# Nanobody replacements against a Hymenobacter STAS/SEC14 domain-containing protein

A histidine just past the end of a strand marks this site on the STAS/SEC14 domain-containing protein from Hymenobacter. Nearby lie a hydrophobic helix face and a loop carrying both charges.

Target sequence: MLLSATQFSTGGTCAIHYEESAQWLHATWSGWIGHEEALQGAAGYLDQVEAHPSAFLLNNNLALRGPWFNSVDWLRHAWLPQAQRLGLRYIAHVVQADKGSDILSLTQAERMNGLLELQLFHDLAEAQDWLRSCQQQPSTPSGAASLTCRQDS

Starting nanobody (VHH): QVQLVESGGGLVQAGGSLKVSCAASGRTFSTLIMAWFRQAPGKEREFVSGINRDGDTFYADSVKGRFTISRDNTKNTVSLQMDSLKPEDTAVYYCAAIEMRYLSPSYVRPKFYWGQGTQVTVSS

All structures and binding outcomes here are computed, and none has been measured. Numbering is sequential along each chain and follows no antibody scheme.

The binder's CDR3 runs along target Gln119 to His122, its CDR2 faces the target loop from Asp98 to Ser101, and its framework covers target Ile103. Each step alters the parent, the best design so far.

## Tyrosine 107 to histidine

Were the binder to take on tyrosine 107 to histidine, the result would be a large improvement in predicted binding. The CDR3 tyrosine lies against target Gln119, Phe121 and Gln151. Histidine gives up Gln151, keeps the other packing and adds a hydrogen bond to Gln119. Its smaller, polar ring probably suits the strand better. This design becomes the parent.

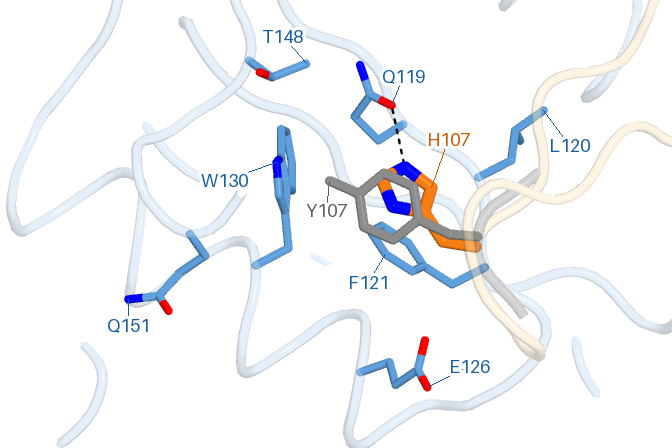
Tyrosine 107 to histidine, with the old side chain gray, the new one orange, and target residues including Gln119 and Phe121 blue. Dashes in these pictures mark polar contacts in a single prediction; only those that persist from model to model count as bonds in the text.

## Methionine 34 to serine and phenylalanine 58 to glutamate

On this prediction, methionine 34 to serine with phenylalanine 58 to glutamate would make binding weaker. Neither residue at CDR1 position 34 holds a target contact. In CDR2, Phe58 rests on target Lys99, Gly100 and Ser101, while glutamate forms a salt bridge to Lys99 and a hydrogen bond to Ser101. The binder shifts, and its Ile98 and Met100 leave target Leu106. That loss may outweigh the polar gains, but neither replacement can be singled out.

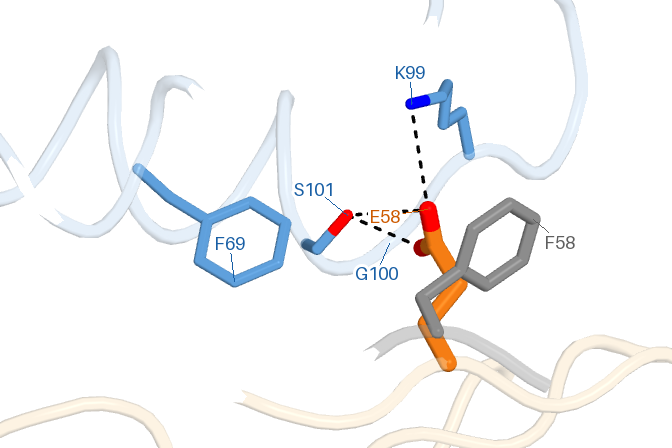
Phenylalanine 58 to glutamate, with target Phe69, Lys99, Gly100 and Ser101.

## Tyrosine 59 to aspartate and tyrosine 102 to aspartate

The mutant with tyrosine 59 to aspartate and tyrosine 102 to aspartate looks like a major setback in the model. CDR2 position 59 only grazes target Pro67 either way. In CDR3, Asp102 keeps the tyrosine's hydrogen bond to target His122 but loses its packing. Binder Ser104 also lets go of target Glu126, and binder Ile98 of target Leu106. The missing ring at 102 is a plausible cause, though not an isolated one.

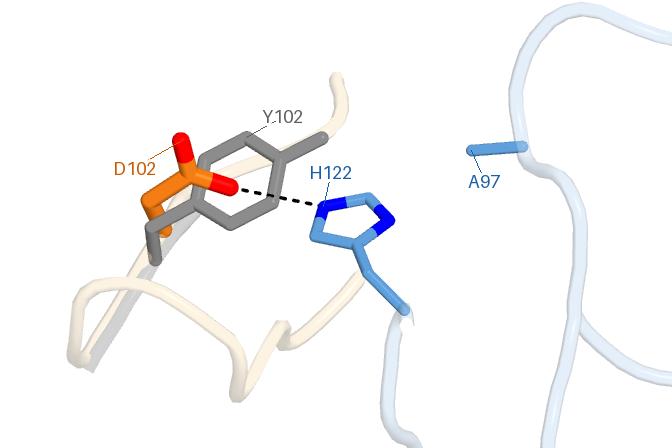
Tyrosine 102 to aspartate, with target Ala97 and His122.

## Serine 106 to glycine

Changing serine 106 to glycine would bring a loss of predicted binding. This CDR3 serine pairs its backbone with that of target His122 and fits against target His122 and Asp123. Glycine keeps only the backbone bond, and the binder shifts. A side chain here may help seat the loop, which glycine would leave more flexible.

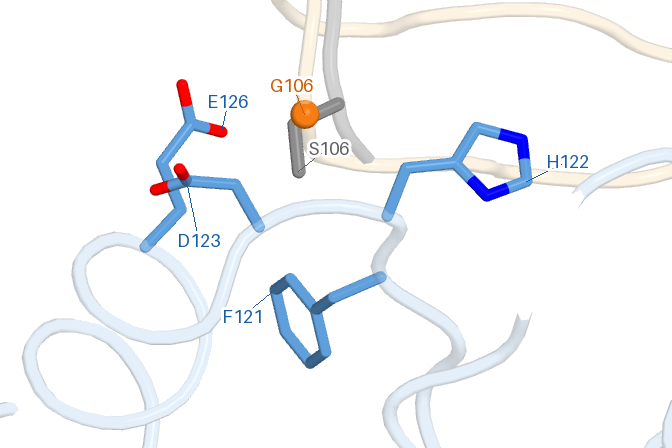
Serine 106 to glycine, with target Phe121, His122, Asp123 and Glu126.

## Phenylalanine 58 to leucine and serine 106 to tyrosine

As modelled, phenylalanine 58 to leucine with serine 106 to tyrosine would weaken binding. Leu58 keeps target Gly100 but trades Lys99 and Ser101 for Phe69. Tyr106 retains the backbone bond and the contact with target Asp123, while its other packing moves from target His122 to Glu126. Binder Ser104 loses its bond to that glutamate. Either replacement could be responsible.

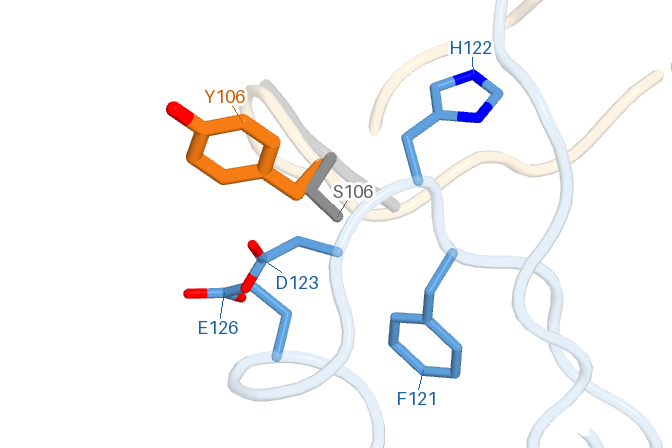
Serine 106 to tyrosine, with target His122, Asp123 and Glu126.

## Histidine 107 to phenylalanine and arginine 109 to tyrosine

Honestly, histidine 107 to phenylalanine with arginine 109 to tyrosine looks far worse in the prediction. In the parent's CDR3, His107 hydrogen-bonds to target Gln119 and Arg109 just brushes it. A phenylalanine side chain cannot make that bond, but the variant cannot be placed reliably on the target, so its contacts are unknown.

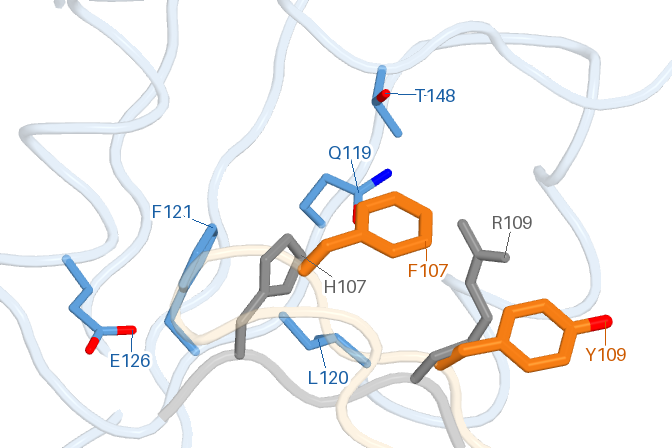
Histidine 107 to phenylalanine and arginine 109 to tyrosine, overlaid on the parent's pose beside target Gln119 and Phe121.

## Methionine 100 to tryptophan

Were the binder to take on methionine 100 to tryptophan, predicted binding would stay about the same. The CDR3 methionine touches target Leu106. Tryptophan instead reaches target Val95 and His122 and hydrogen-bonds to the backbone of target Ala97. Elsewhere, binder His107 gains a backbone bond to target Glu126, while binder Phe112 loses target Glu110. Gains and losses may cancel, and the parent keeps methionine.

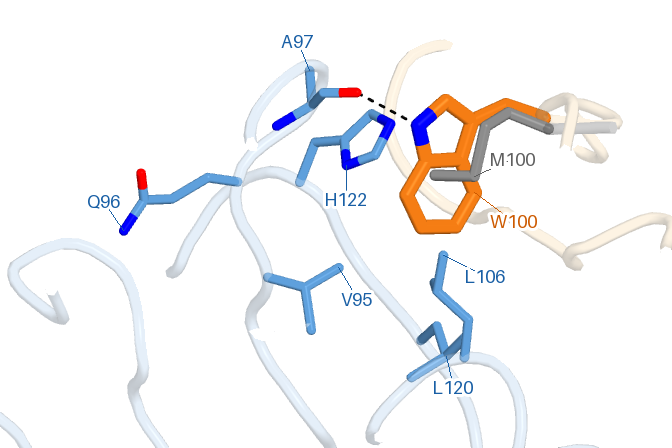
Methionine 100 to tryptophan, with target Val95, Ala97, Leu106 and His122.

## Leucine 32 to tyrosine

On this prediction, leucine 32 to tyrosine would make binding little different. Neither side chain at this CDR1 position makes lasting contact with the target, which probably explains why the larger ring is tolerated. The parent is unchanged.

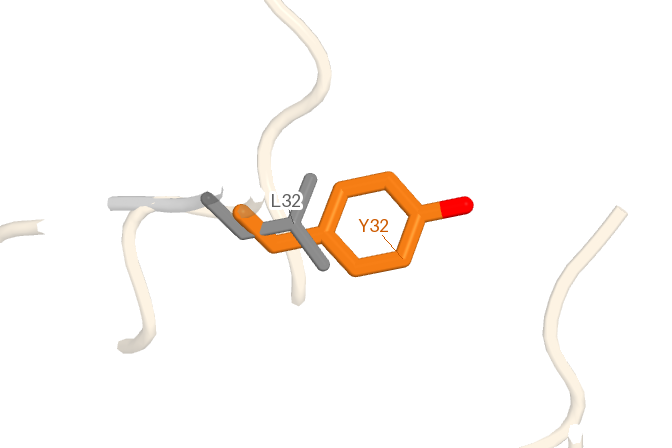
Leucine 32 to tyrosine, with no target residue near enough to draw.

## Tyrosine 102 to methionine

The tyrosine 102 to methionine mutant looks like a large loss of computed binding. The parent's tyrosine both leans on target His122 and hydrogen-bonds to it. Methionine has neither ring nor hydroxyl, which may be the reason, although the model gives no dependable arrangement of the complex to check.

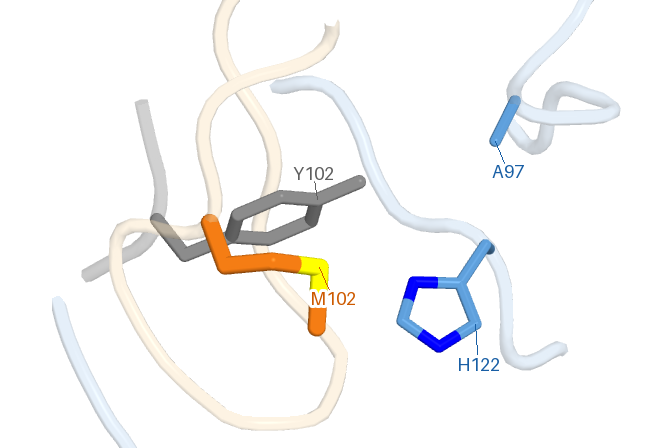
Tyrosine 102 to methionine, with target Ala97 and His122.

## Isoleucine 98 to tyrosine and proline 105 to isoleucine

With isoleucine 98 to tyrosine and proline 105 to isoleucine, both in CDR3, the result would be a steep fall in predicted binding. Binder Ile98 sits on Ile103 and Leu106 of the target helix. Tyrosine loses Ile103 and hydrogen-bonds to target Thr107. Position 105 has no persistent contact before or after, but proline may shape the loop. A poorer hydrophobic fit, a looser loop or both could be at work.

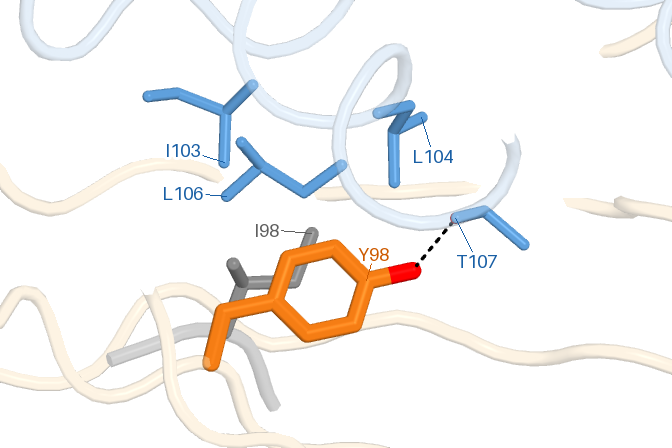
Isoleucine 98 to tyrosine, with target Ile103, Leu106 and Thr107.

## Serine 106 to tyrosine

As computed, serine 106 to tyrosine alone would make binding weaker. The backbone bond to target His122 survives, but packing again moves from that histidine to target Glu126. This replacement is therefore unfavorable even without Leu58. Taken with the glycine result, it suggests that the position suits a small side chain tucked against His122.

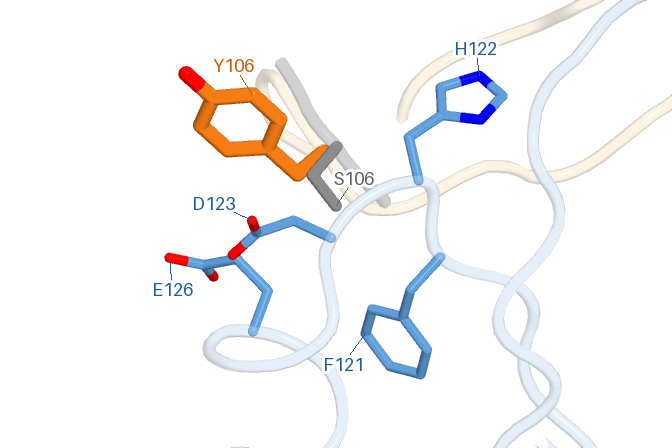
Serine 106 to tyrosine, with target Phe121, His122, Asp123 and Glu126.

## Tyrosine 102 to leucine

Honestly, the tyrosine 102 to leucine mutant looks like a severe setback in the model. Leucine scarcely reaches target His122, giving up both the packing and the hydrogen bond. With methionine also faring badly, hydrophobic bulk seems insufficient here. Tyrosine probably fits because it offers a flat ring and a polar tip together.

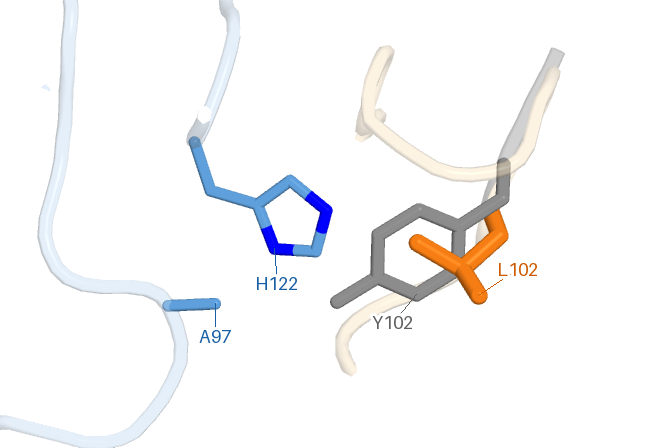
Tyrosine 102 to leucine, with target Ala97 and His122.

## Arginine 109 to tyrosine

Were the binder to take on arginine 109 to tyrosine alone, predicted binding would drop. A glancing contact with target Gln119 gives way to another with target Ser153, and the binder shifts. Such light contacts do not explain the result. The loss is smaller than when Phe107 accompanies it, suggesting that removing His107 adds a cost.

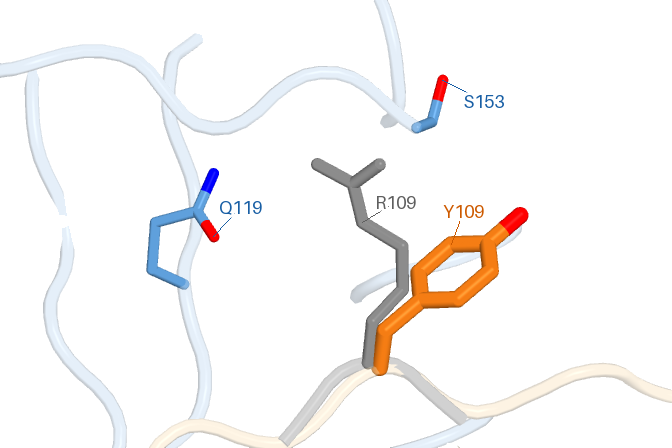
Arginine 109 to tyrosine, with target Gln119 and Ser153.

## Phenylalanine 58 to glutamate and methionine 100 to tryptophan

On this prediction, phenylalanine 58 to glutamate with methionine 100 to tryptophan would make binding stronger. Glu58 leaves target Lys99 and Gly100, stays against Ser101, and hydrogen-bonds to the backbone of target Gly66. Trp100 again reaches target Val95, Ala97 and His122, this time keeping Leu106 too.

Tryptophan alone is neutral and glutamate with Ser34 is unfavorable, so the gain belongs to the pair as tested. Together they may allow a fuller fit between helix and strand. This design, which retains His107, becomes the parent.

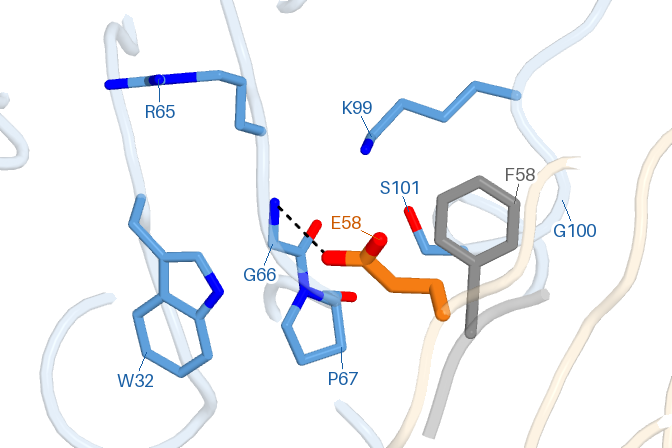
Phenylalanine 58 to glutamate, with target Arg65, Gly66, Lys99 and Ser101.

## Isoleucine 33 to threonine

The isoleucine 33 to threonine mutant looks much weaker in the prediction. This CDR1 isoleucine lightly touches target Ala97, Asp98, Gly100 and Ile103. Threonine bonds to Asp98 and rests on Ile103, but other contacts disappear: binder Glu44 with target Arg111, binder Ile98 with target Ile103, and binder Trp100 with target Ala97. Isoleucine may support the surrounding interface more than its own contacts suggest.

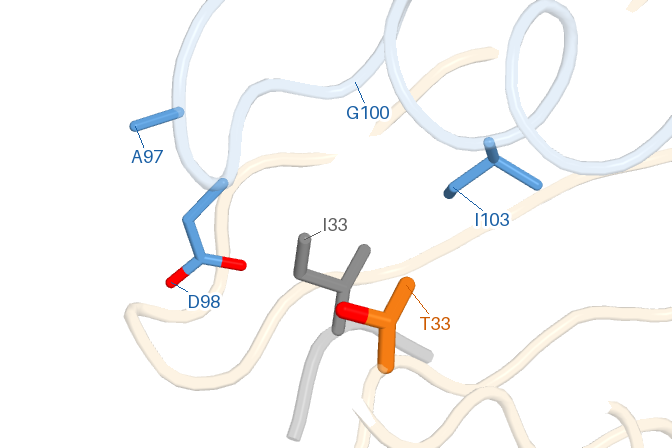
Isoleucine 33 to threonine, with target Ala97, Asp98, Gly100 and Ile103.

## Glutamate 58 to tyrosine and serine 106 to glycine

Taking on glutamate 58 to tyrosine and serine 106 to glycine would cost the binder predicted affinity. Tyr58 hydrogen-bonds to target Lys99 in place of Gly66. Gly106 keeps its backbone bonds but loses the serine's packing and, in this parent, its side-chain bonds to target Asp123 and Glu126. The salt bridge from binder Glu44 to target Arg111 also goes. The loss agrees with the earlier glycine result, though Tyr58 may contribute.

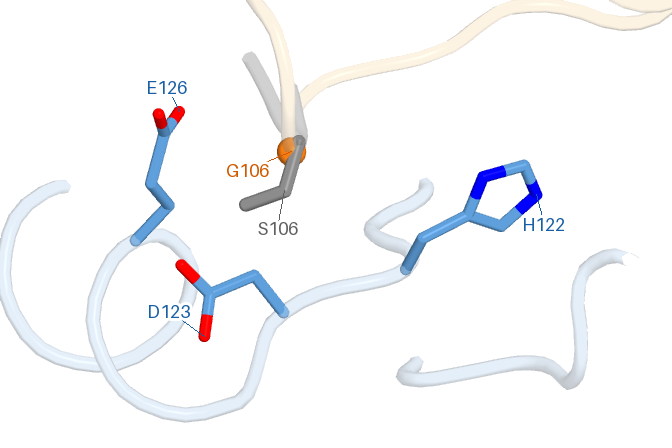
Serine 106 to glycine, with target His122, Asp123 and Glu126.

## Arginine 53 to lysine

As modelled, arginine 53 to lysine would leave binding about the same. The CDR2 arginine forms a salt bridge with target Asp98, whereas lysine finds no stable partner. The bridge may be worth little, as is common where water competes for charged groups. The parent keeps arginine.

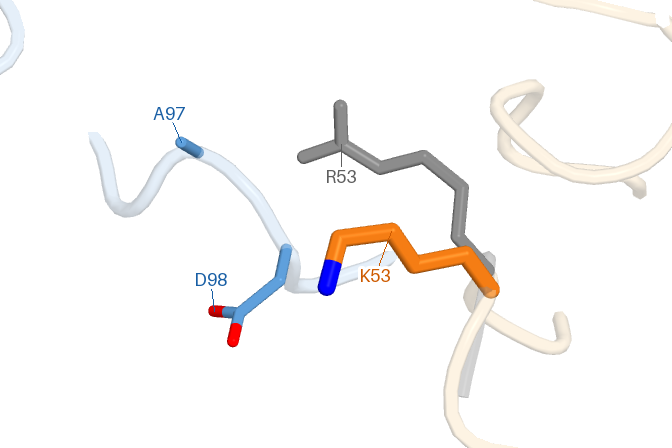
Arginine 53 to lysine, with target Ala97 and Asp98.

## Glutamate 58 to phenylalanine and serine 106 to glycine

Glutamate 58 to phenylalanine with serine 106 to glycine looks like a large loss of predicted binding. Phe58 returns to target Lys99 and Ser101 without a hydrogen bond. Gly106 again sheds the serine's side-chain contacts, and binder His107 stops packing against target Gln119. Only a hydroxyl separates this from the Tyr58 variant, so a polar group at 58 may soften the loss when position 106 is glycine.

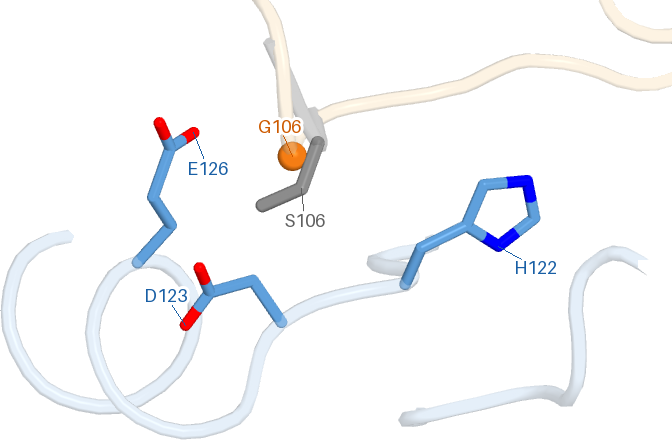
Serine 106 to glycine, beside target His122, Asp123 and Glu126.

## The resulting design

The best design carries tyrosine 107 to histidine, phenylalanine 58 to glutamate and methionine 100 to tryptophan. It is predicted to bind far better than the start, and its interface is modelled with confidence.

Final sequence: QVQLVESGGGLVQAGGSLKVSCAASGRTFSTLIMAWFRQAPGKEREFVSGINRDGDTEYADSVKGRFTISRDNTKNTVSLQMDSLKPEDTAVYYCAAIEWRYLSPSHVRPKFYWGQGTQVTVSS

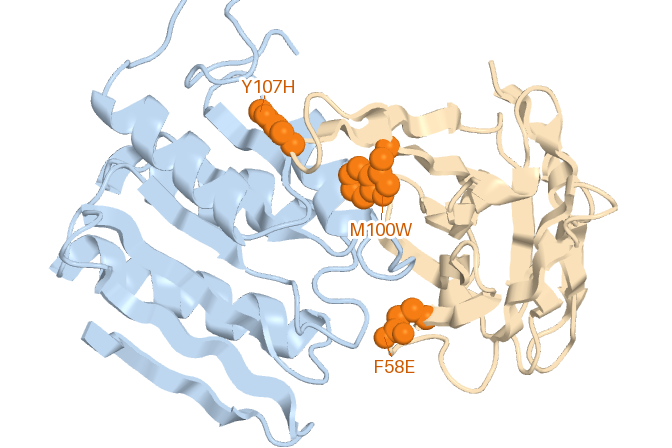
The whole final complex, with the target pale blue, the binder pale orange and side chains that differ from the start as orange spheres.

## What this target wants from a binder

The predictions favor a CDR3 whose backbone pairs with target Leu120 and His122, with closely fitted side chains around it. These are tyrosine at 102 for packing and bonding to His122, a small serine at 106 beside target Asp123 and Glu126, and histidine at 107 for bonding to target Gln119. They favor tryptophan at 100 together with glutamate at 58. Binder Phe37, Phe47, Ile98, Pro110 and Phe112 supply hydrophobic cover for the target's Ile103 and Leu106 patch.

The predictions disfavor aliphatic residues at binder position 102, glycine or tyrosine at 106, threonine at 33, tyrosine at 109, and Tyr98 paired with Ile105. Tyr32 and Lys53 are tolerated without benefit. A new hydrogen bond tends to be favored only when the surrounding packing survives.